Designing a minibinder against an EthD domain-containing protein

The target is an EthD domain-containing protein from the fungus Auricularia subglabra, and the sequence used may be just one domain of it.

Target sequence: MPQLVKLSLYIKRKEGVSMEFFHKHWSGEHAKIIMGLPIAQKVLVKYCQYHVNSQQLAALSAITKPVHFDGVAEFWGRSYEDLAAFISDPEFIRLVWPDGEKFLDTAASEAFIGYEAVKHEVKVESEM

The starting design is a helical minibinder of 82 residues: DESDEEEVEMILEMMEKLLKELEKLRKKFGGDPEEFVEEAEKIFKKFLKEYHDNNKGFPPSTRFFFRIFLQLLQAIFAELLQ

The two are predicted to dock like this:
Amino acid sequence: MPQLVKLSLYIKRKEGVSMEFFHKHWSGEHAKIIMGLPIAQKVLVKYCQYHVNSQQLAALSAITKPVHFDGVAEFWGRSYEDLAAFISDPEFIRLVWPDGEKFLDTAASEAFIGYEAVKHEVKVESEM
Amino acid sequence: DESDEEEVEMILEMMEKLLKELEKLRKKFGGDPEEFVEEAEKIFKKFLKEYHDNNKGFPPSTRFFFRIFLQLLQAIFAELLQ
Repeated sequence: MPQLVKLSLYIKRKEGVSMEFFHKHWSGEHAKIIMGLPIAQKVLVKYCQYHVNSQQLAALSAITKPVHFDGVAEFWGRSYEDLAAFISDPEFIRLVWPDGEKFLDTAASEAFIGYEAVKHEVKVESEM
Repeated sequence: DESDEEEVEMILEMMEKLLKELEKLRKKFGGDPEEFVEEAEKIFKKFLKEYHDNNKGFPPSTRFFFRIFLQLLQAIFAELLQ
């Protein structure tokens, strides 16, 4: 199996945007825009969103330092070239960038590029 | 909203121009990946500075995604050294 590369975007909620709107919009309309792009269907192997649970995180603050991101967008591709084509696609720029301005604080957000070394995995079937 | 659409079109034009410059550079230095990366970084810095100067800084999304794009290009070119 070829080793996949991963782009991780650690995102911060825009000031003035509620937690409810952030998670709902990101999971709904924003994700639909991204998955509706021909480039995404062509080059993305996997797209995941890690939604930070603010209530559970607050409970953990007594024993650990709080994180300052509200979520992680995760994109897997077969190569860095594919991920670069994804991010620089004209429709991504035209549709995803403006939508992100509705709920993201991109000045406070960060990105990482790398790969995953899977150490254990069991396929879990869902009735959803 | 017309102002947002004009900004998007300006960004798209800049991205097209940047990609064209990088392709020219790739053809010129295709046999020396390390030299290509050094020259590509100069081109990126020049484009970022030009955009910043002409648009009173960056919209937040522009700066964020350009930095991601540059990181990906640097990773691509680093793989050429192998």

The site spans helical target residues from Y80 to A107, loop residue S109, and strand residues L7, L9, E110, A111 and I113. The binder meets it with its first and third helices. All structures and effects on binding here are computed, not measured. Each variant is made from the running best, initially the starting design, and compared with it. Mutation positions always refer to the binder.

1. How do S to H at position 61 and E to D at position 79 alter the way the binder recognises the target? Predicted recognition is about the same. H61 gives up the serine's hydrogen bonds to target E101 and T106, but rests against both, as well as W97 and G100. The shorter D79 still touches target Y80 and no longer sits close to the like charge of E81. Gains and losses may cancel, and neither mutation is kept.

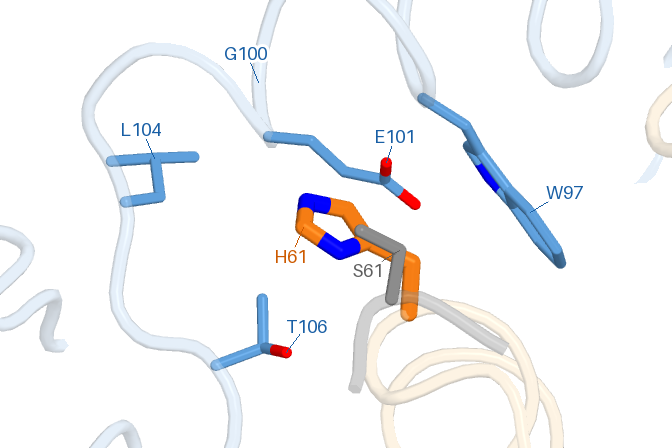
S to H at position 61 near target W97, G100, E101 and T106, with the old side chain gray, the new one orange and target residues blue. Each close-up shows one of several predicted models, with close polar atoms joined by dashes; the text counts only contacts that most of the models share.

2. Do E to L at position 2, V to A at position 8 and T to A at position 62 make this a better binder? No, it is predicted to be much the same. Position 2 has no lasting target contact either way, and A8 meets target R94 as the valine does. A62 settles against target W97, which the threonine only grazes, but binder F65 and I68 lose touch with target I87 and L9, respectively. The starting design stays.

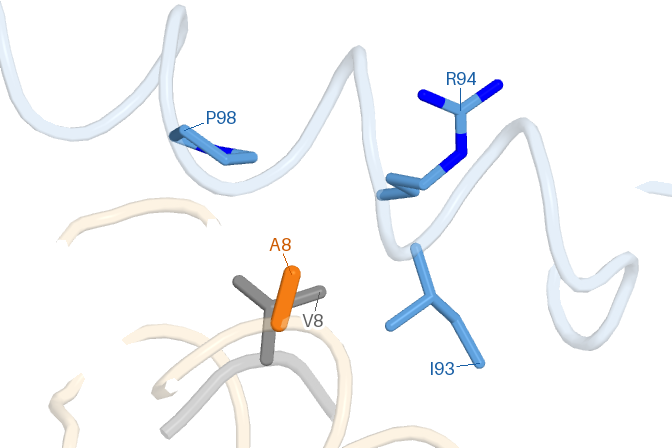
V to A at position 8, with target I93, R94 and P98.

3. What is the expected binding outcome of L to M at position 72 with E to V at position 79? Probably diminished binding. In the running best, L72 nestles among target Y80, L83, A84 and I113, and E79 lies against Y80. The variant cannot be placed reliably, so its contacts are unknown. Flexible methionine may fill that hydrophobic patch less well than branched leucine, though the valine could also be responsible.

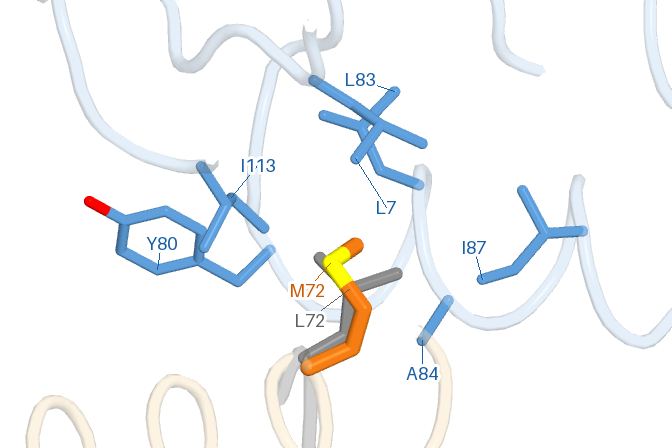
L to M at position 72, with target Y80, L83, A84 and I113.

4. Is binding lost with L to I at position 12, T to A at position 62 and I to G at position 76? No, a gain is predicted. I12 keeps the leucine's contacts with target P90 and I93 and adds R94, while A62 again meets target W97. G76 all but leaves target Y80 and E81, suggesting that the isoleucine's packing there is dispensable. No single mutation can be credited, and all three enter the new running best.

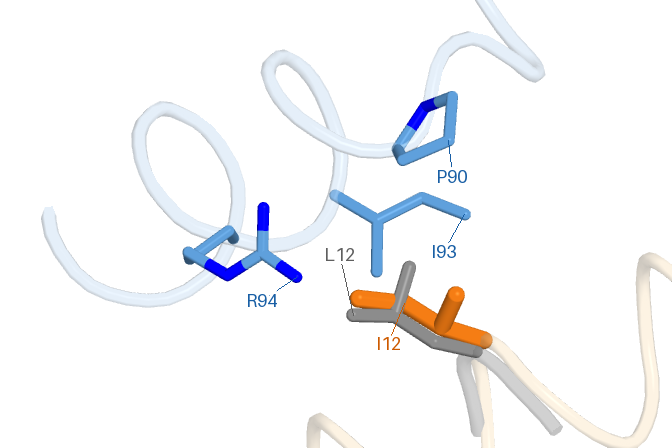
L to I at position 12, with target P90, I93 and R94.

5. State whether A to I at position 62 with F to A at position 64 is favourable or unfavourable for binding. Unfavourable, by prediction. The F64 ring covers target L9, T106, S109 and E110, whereas alanine only brushes T106. The bulkier I62 also makes less contact with target W97 than A62 does. Removing the ring probably leaves a gap, although either mutation may contribute.

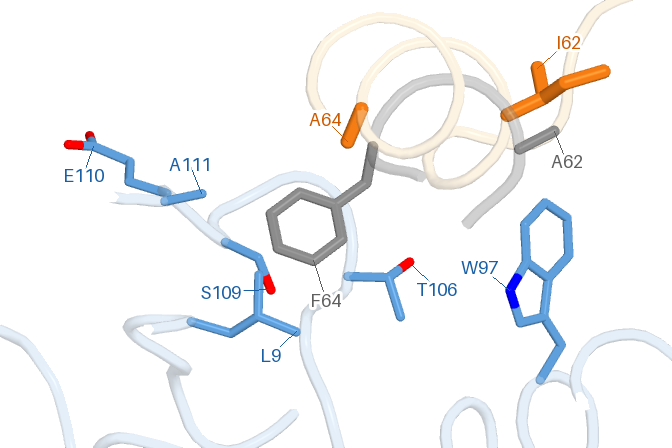
F to A at position 64 and A to I at position 62, with target L9, W97, T106, S109 and E110.

6. Is the variant with M to F at position 15 and F to W at position 65 a stronger binder? No, it is expected to bind about as well. F15 lies on target S88 and I93, just like the methionine. W65 retains target F92 and W97 and reaches L9 and I87, while binder S61 slips off W97. Both positions appear to have room for a larger aromatic group, but the pair is not kept.

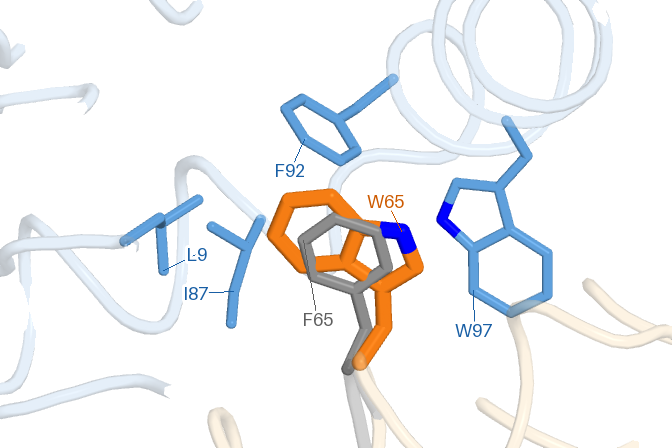
F to W at position 65, with target L9, I87, F92 and W97.

7. How do I to F at position 11, F to K at position 64 and L to V at position 72 alter recognition? Predicted recognition worsens greatly, and no dependable binding arrangement emerges. The original residues touch target W97, the surface around L9 and the patch around L83, respectively. Lysine puts a charge in place of a broad ring and valine shortens a well-surrounded side chain, so both are plausible causes, without clearing F11.

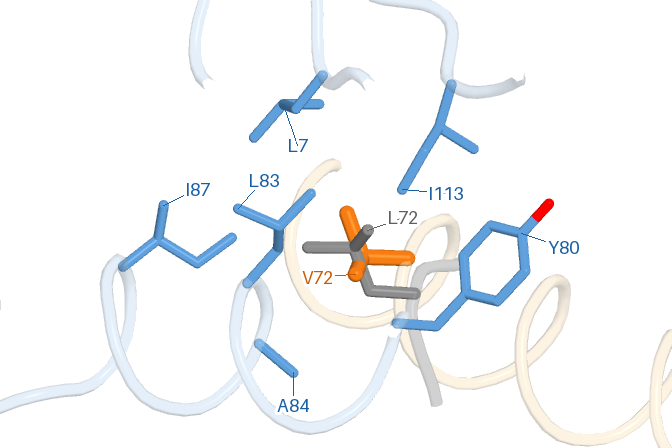
L to V at position 72, with target Y80, L83, A84, I87 and I113.

8. Do F to P at position 65 and F to I at position 66 make this a better binder? No, the prediction is a worse one. P65 keeps target W97 but loses F92, and I66 lacks even the phenylalanine's faint contact with W97. Proline has no backbone NH to support a helix, so it may disturb the third helix as well as remove aromatic packing.

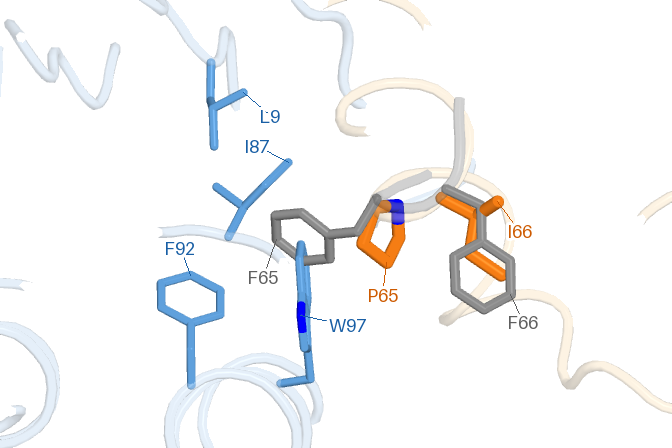
F to P at position 65 and F to I at position 66, with target L9, I87, F92 and W97.

9. What is the expected binding outcome of F to K at position 65 with F to Y at position 69? Probably much diminished binding. F65 ordinarily meets target F92 and W97, and F69 meets A84 and S88, but the variant has no trustworthy placement. Burying a lysine charge in this hydrophobic region is likely to be costly, and the tyrosine hydroxyl may add to the cost.

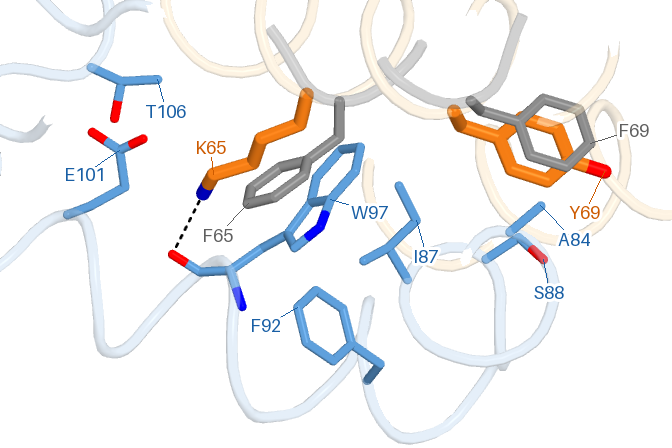
F to K at position 65 and F to Y at position 69, with target A84, S88, F92 and W97.

10. Is binding lost with M to Y at position 15 and A to L at position 75? No, it is predicted to be preserved. Y15 holds the same target partners, S88 and I93, again suggesting a tolerant position. L75 extends beyond target Y80 to I113, but the added contact brings no evident benefit. The running best stands.

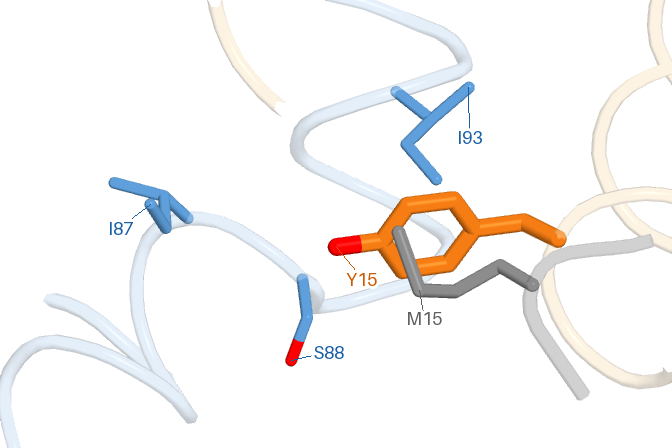
M to Y at position 15, with target I87, S88 and I93.

11. State whether S to Y at position 61, I to Q at position 68 and L to N at position 80 together favour binding. They are predicted to be unfavourable. I68 fits against target L7, I87 and A111, while polar Q68 retains only A111. Y61 keeps the backbone hydrogen bond to target T106 but loses the hydrogen bond to E101. Binder position 80 hardly reaches target E81 either way, so the other two mutations are likelier causes.

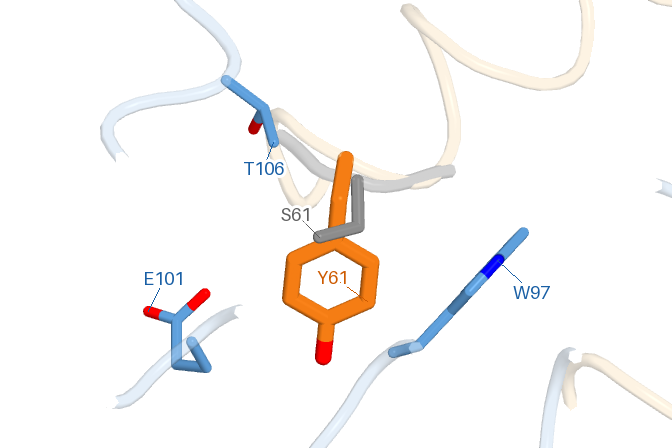
S to Y at position 61, with target W97, E101 and T106.

12. Is the variant with E to T at position 9 and L to W at position 72 a stronger binder? No, it is predicted to be far weaker, with no reliable docking position. Threonine cannot make the salt bridge that binder E9 forms with target R94. Tryptophan may also be too large for the leucine's place among target Y80, L83, A84, I87 and I113.

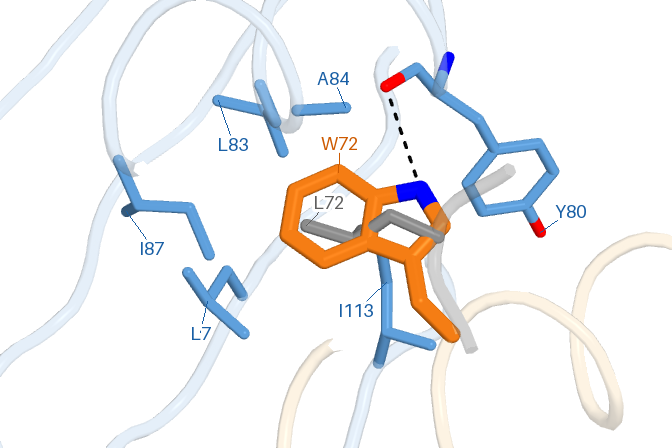
L to W at position 72, with target Y80, L83, A84, I87 and I113.

13. How do P to V at position 60 and F to Y at position 69 alter recognition? Recognition worsens in the prediction. Yet V60 makes a backbone hydrogen bond to target T106, which the proline only skims, and Y69 stays on target A84 and S88. The contacts do not explain the decline.

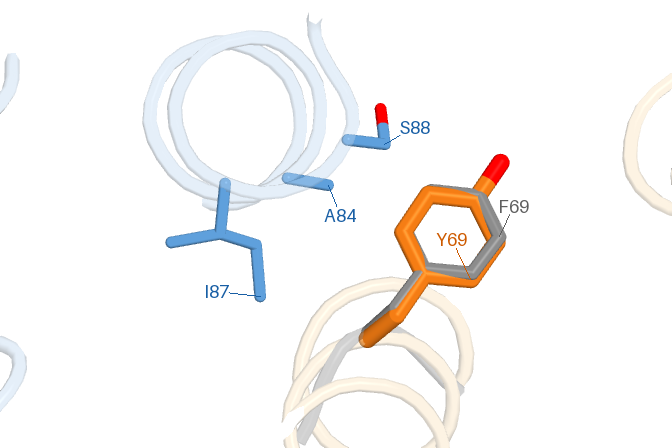
F to Y at position 69, with target A84, I87 and S88.

14. Do V to F at position 8, S to N at position 61 and I to R at position 68 make this a better binder? No, a far worse one is predicted, and its placement is uncertain. V8 normally leans on target R94, and S61 hydrogen-bonds to target E101 and T106. Either could be upset, but a long, charged arginine seems especially ill suited to the isoleucine's hydrophobic neighbours, target L7, I87 and A111.

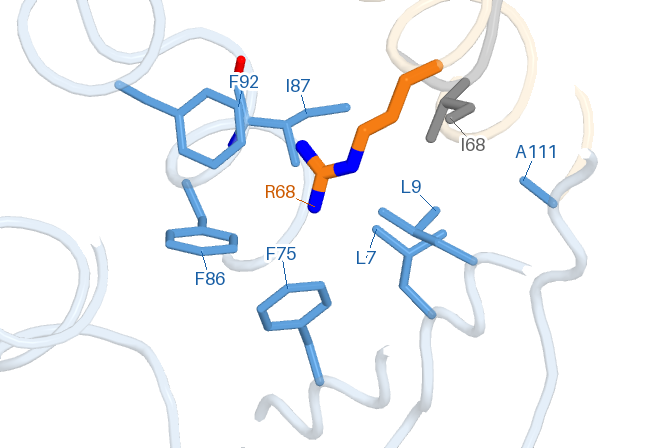
I to R at position 68, with the variant laid onto the earlier design's pose beside target L7, L9, I87 and A111.

15. What is the expected binding outcome of F to T at position 65 with I to E at position 68? Probably a large loss, with no convincing model of the complex. Threonine removes the ring that meets target F92 and W97, and glutamate brings a charge to the spot beside target L7 and I87. Together they plausibly strip much of the hydrophobic centre from the interface.

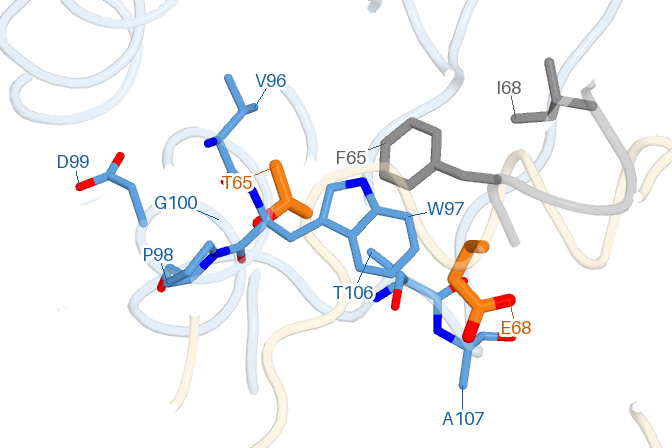
I to E at position 68 and F to T at position 65, with the variant laid onto the earlier design's pose and target W97, P98, T106 and A107 drawn.

16. Is binding lost with I to K at position 68 and L to R at position 80? Yes, predicted binding declines. Binder R80 gains a salt bridge to target E81, but K68, like the earlier glutamine, keeps A111 while losing target L7 and I87. A charge pair at the edge apparently cannot repay lost packing in the centre.

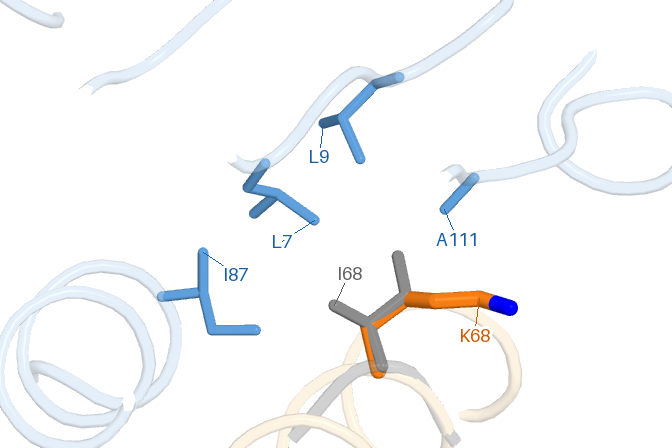
I to K at position 68, with target L7, L9, I87 and A111.

17. State whether P to S at position 60 with L to Y at position 73 is favourable or unfavourable for binding. Strongly favourable, by prediction. S60 hydrogen-bonds to target T106 and the backbone of A107, and binder F58 now lies against target W97 and P98. Y73 has less contact with target A84 than the leucine does. The serine is the more obvious explanation, since its hydroxyl offers bonding that proline and valine side chains cannot, but it is not tested alone. This variant becomes the running best.

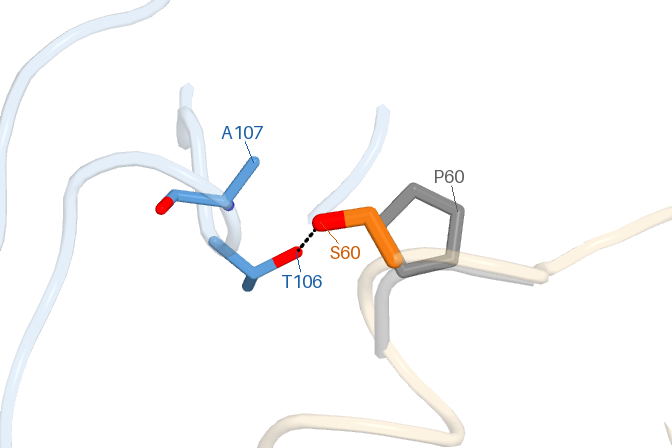
P to S at position 60, with target T106 and A107.

18. Is the variant with I to S at position 11 and S to T at position 61 a stronger binder? Yes, it is predicted to be stronger. T61 preserves the serine's contacts with target W97, E101 and T106 and adds another hydrogen bond to T106. The smaller S11 lets go of target I93 but still touches W97. The added bond may account for the gain, though the effects are not separated, and both mutations are kept.

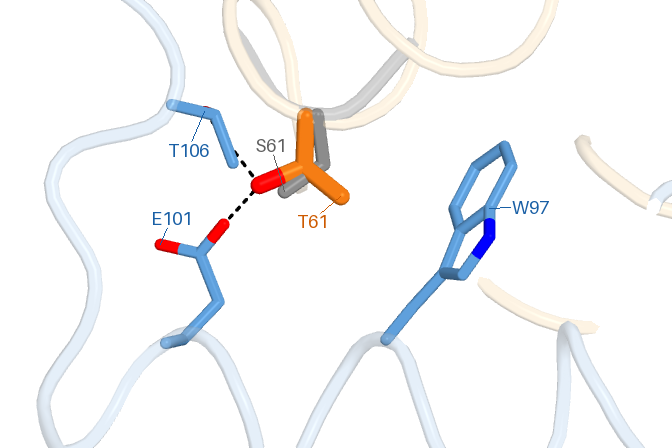
S to T at position 61, with target W97, E101 and T106.

This last variant is the best overall, with a confidently modelled interface and far better predicted binding than the start. It carries S11, I12, S60, T61, A62, Y73 and G76.

Final sequence: DESDEEEVEMSIEMMEKLLKELEKLRKKFGGDPEEFVEEAEKIFKKFLKEYHDNNKGFPSTARFFFRIFLQLYQAGFAELLQ

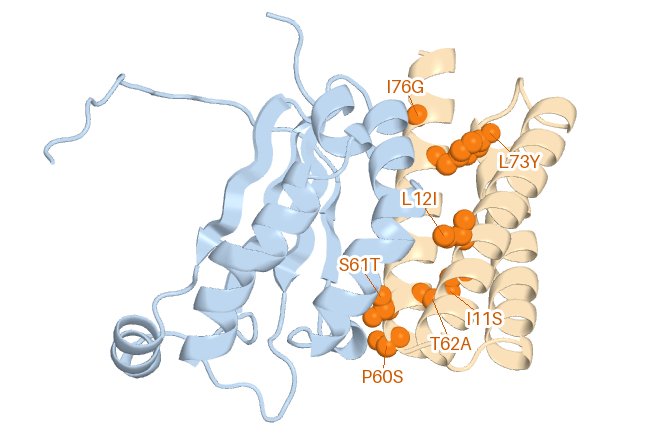
The whole final complex, with the target pale blue, the binder pale orange and side chains that differ from the start as orange spheres.

For this target, the predictions favour a hydrophobic face on the binder's third helix. Binder F64 covers target L9 and its surroundings, an aromatic ring at position 65 meets target F92 and W97, I68 fits against target L7 and I87, F69 lies on target A84 and S88, and L72 fills the patch by target L83 and I113. At the start of that helix, they favour small hydroxyl side chains, S60 and T61, bonding to target E101, T106 and A107. The first helix supports these with I12 on target P90 and I93, and a salt bridge from binder E9 to target R94.

Because the mutations come in groups, the cautions are inferences. The predictions argue against charge at binder positions 64, 65 and 68, polar replacements at 65 and 68, losing the ring at 64 or 65, tyrosine at 69, and replacing leucine at 72. Binder positions 15, 75 and 76 appear more forgiving, and extra contacts at the edge do not by themselves promise better predicted binding.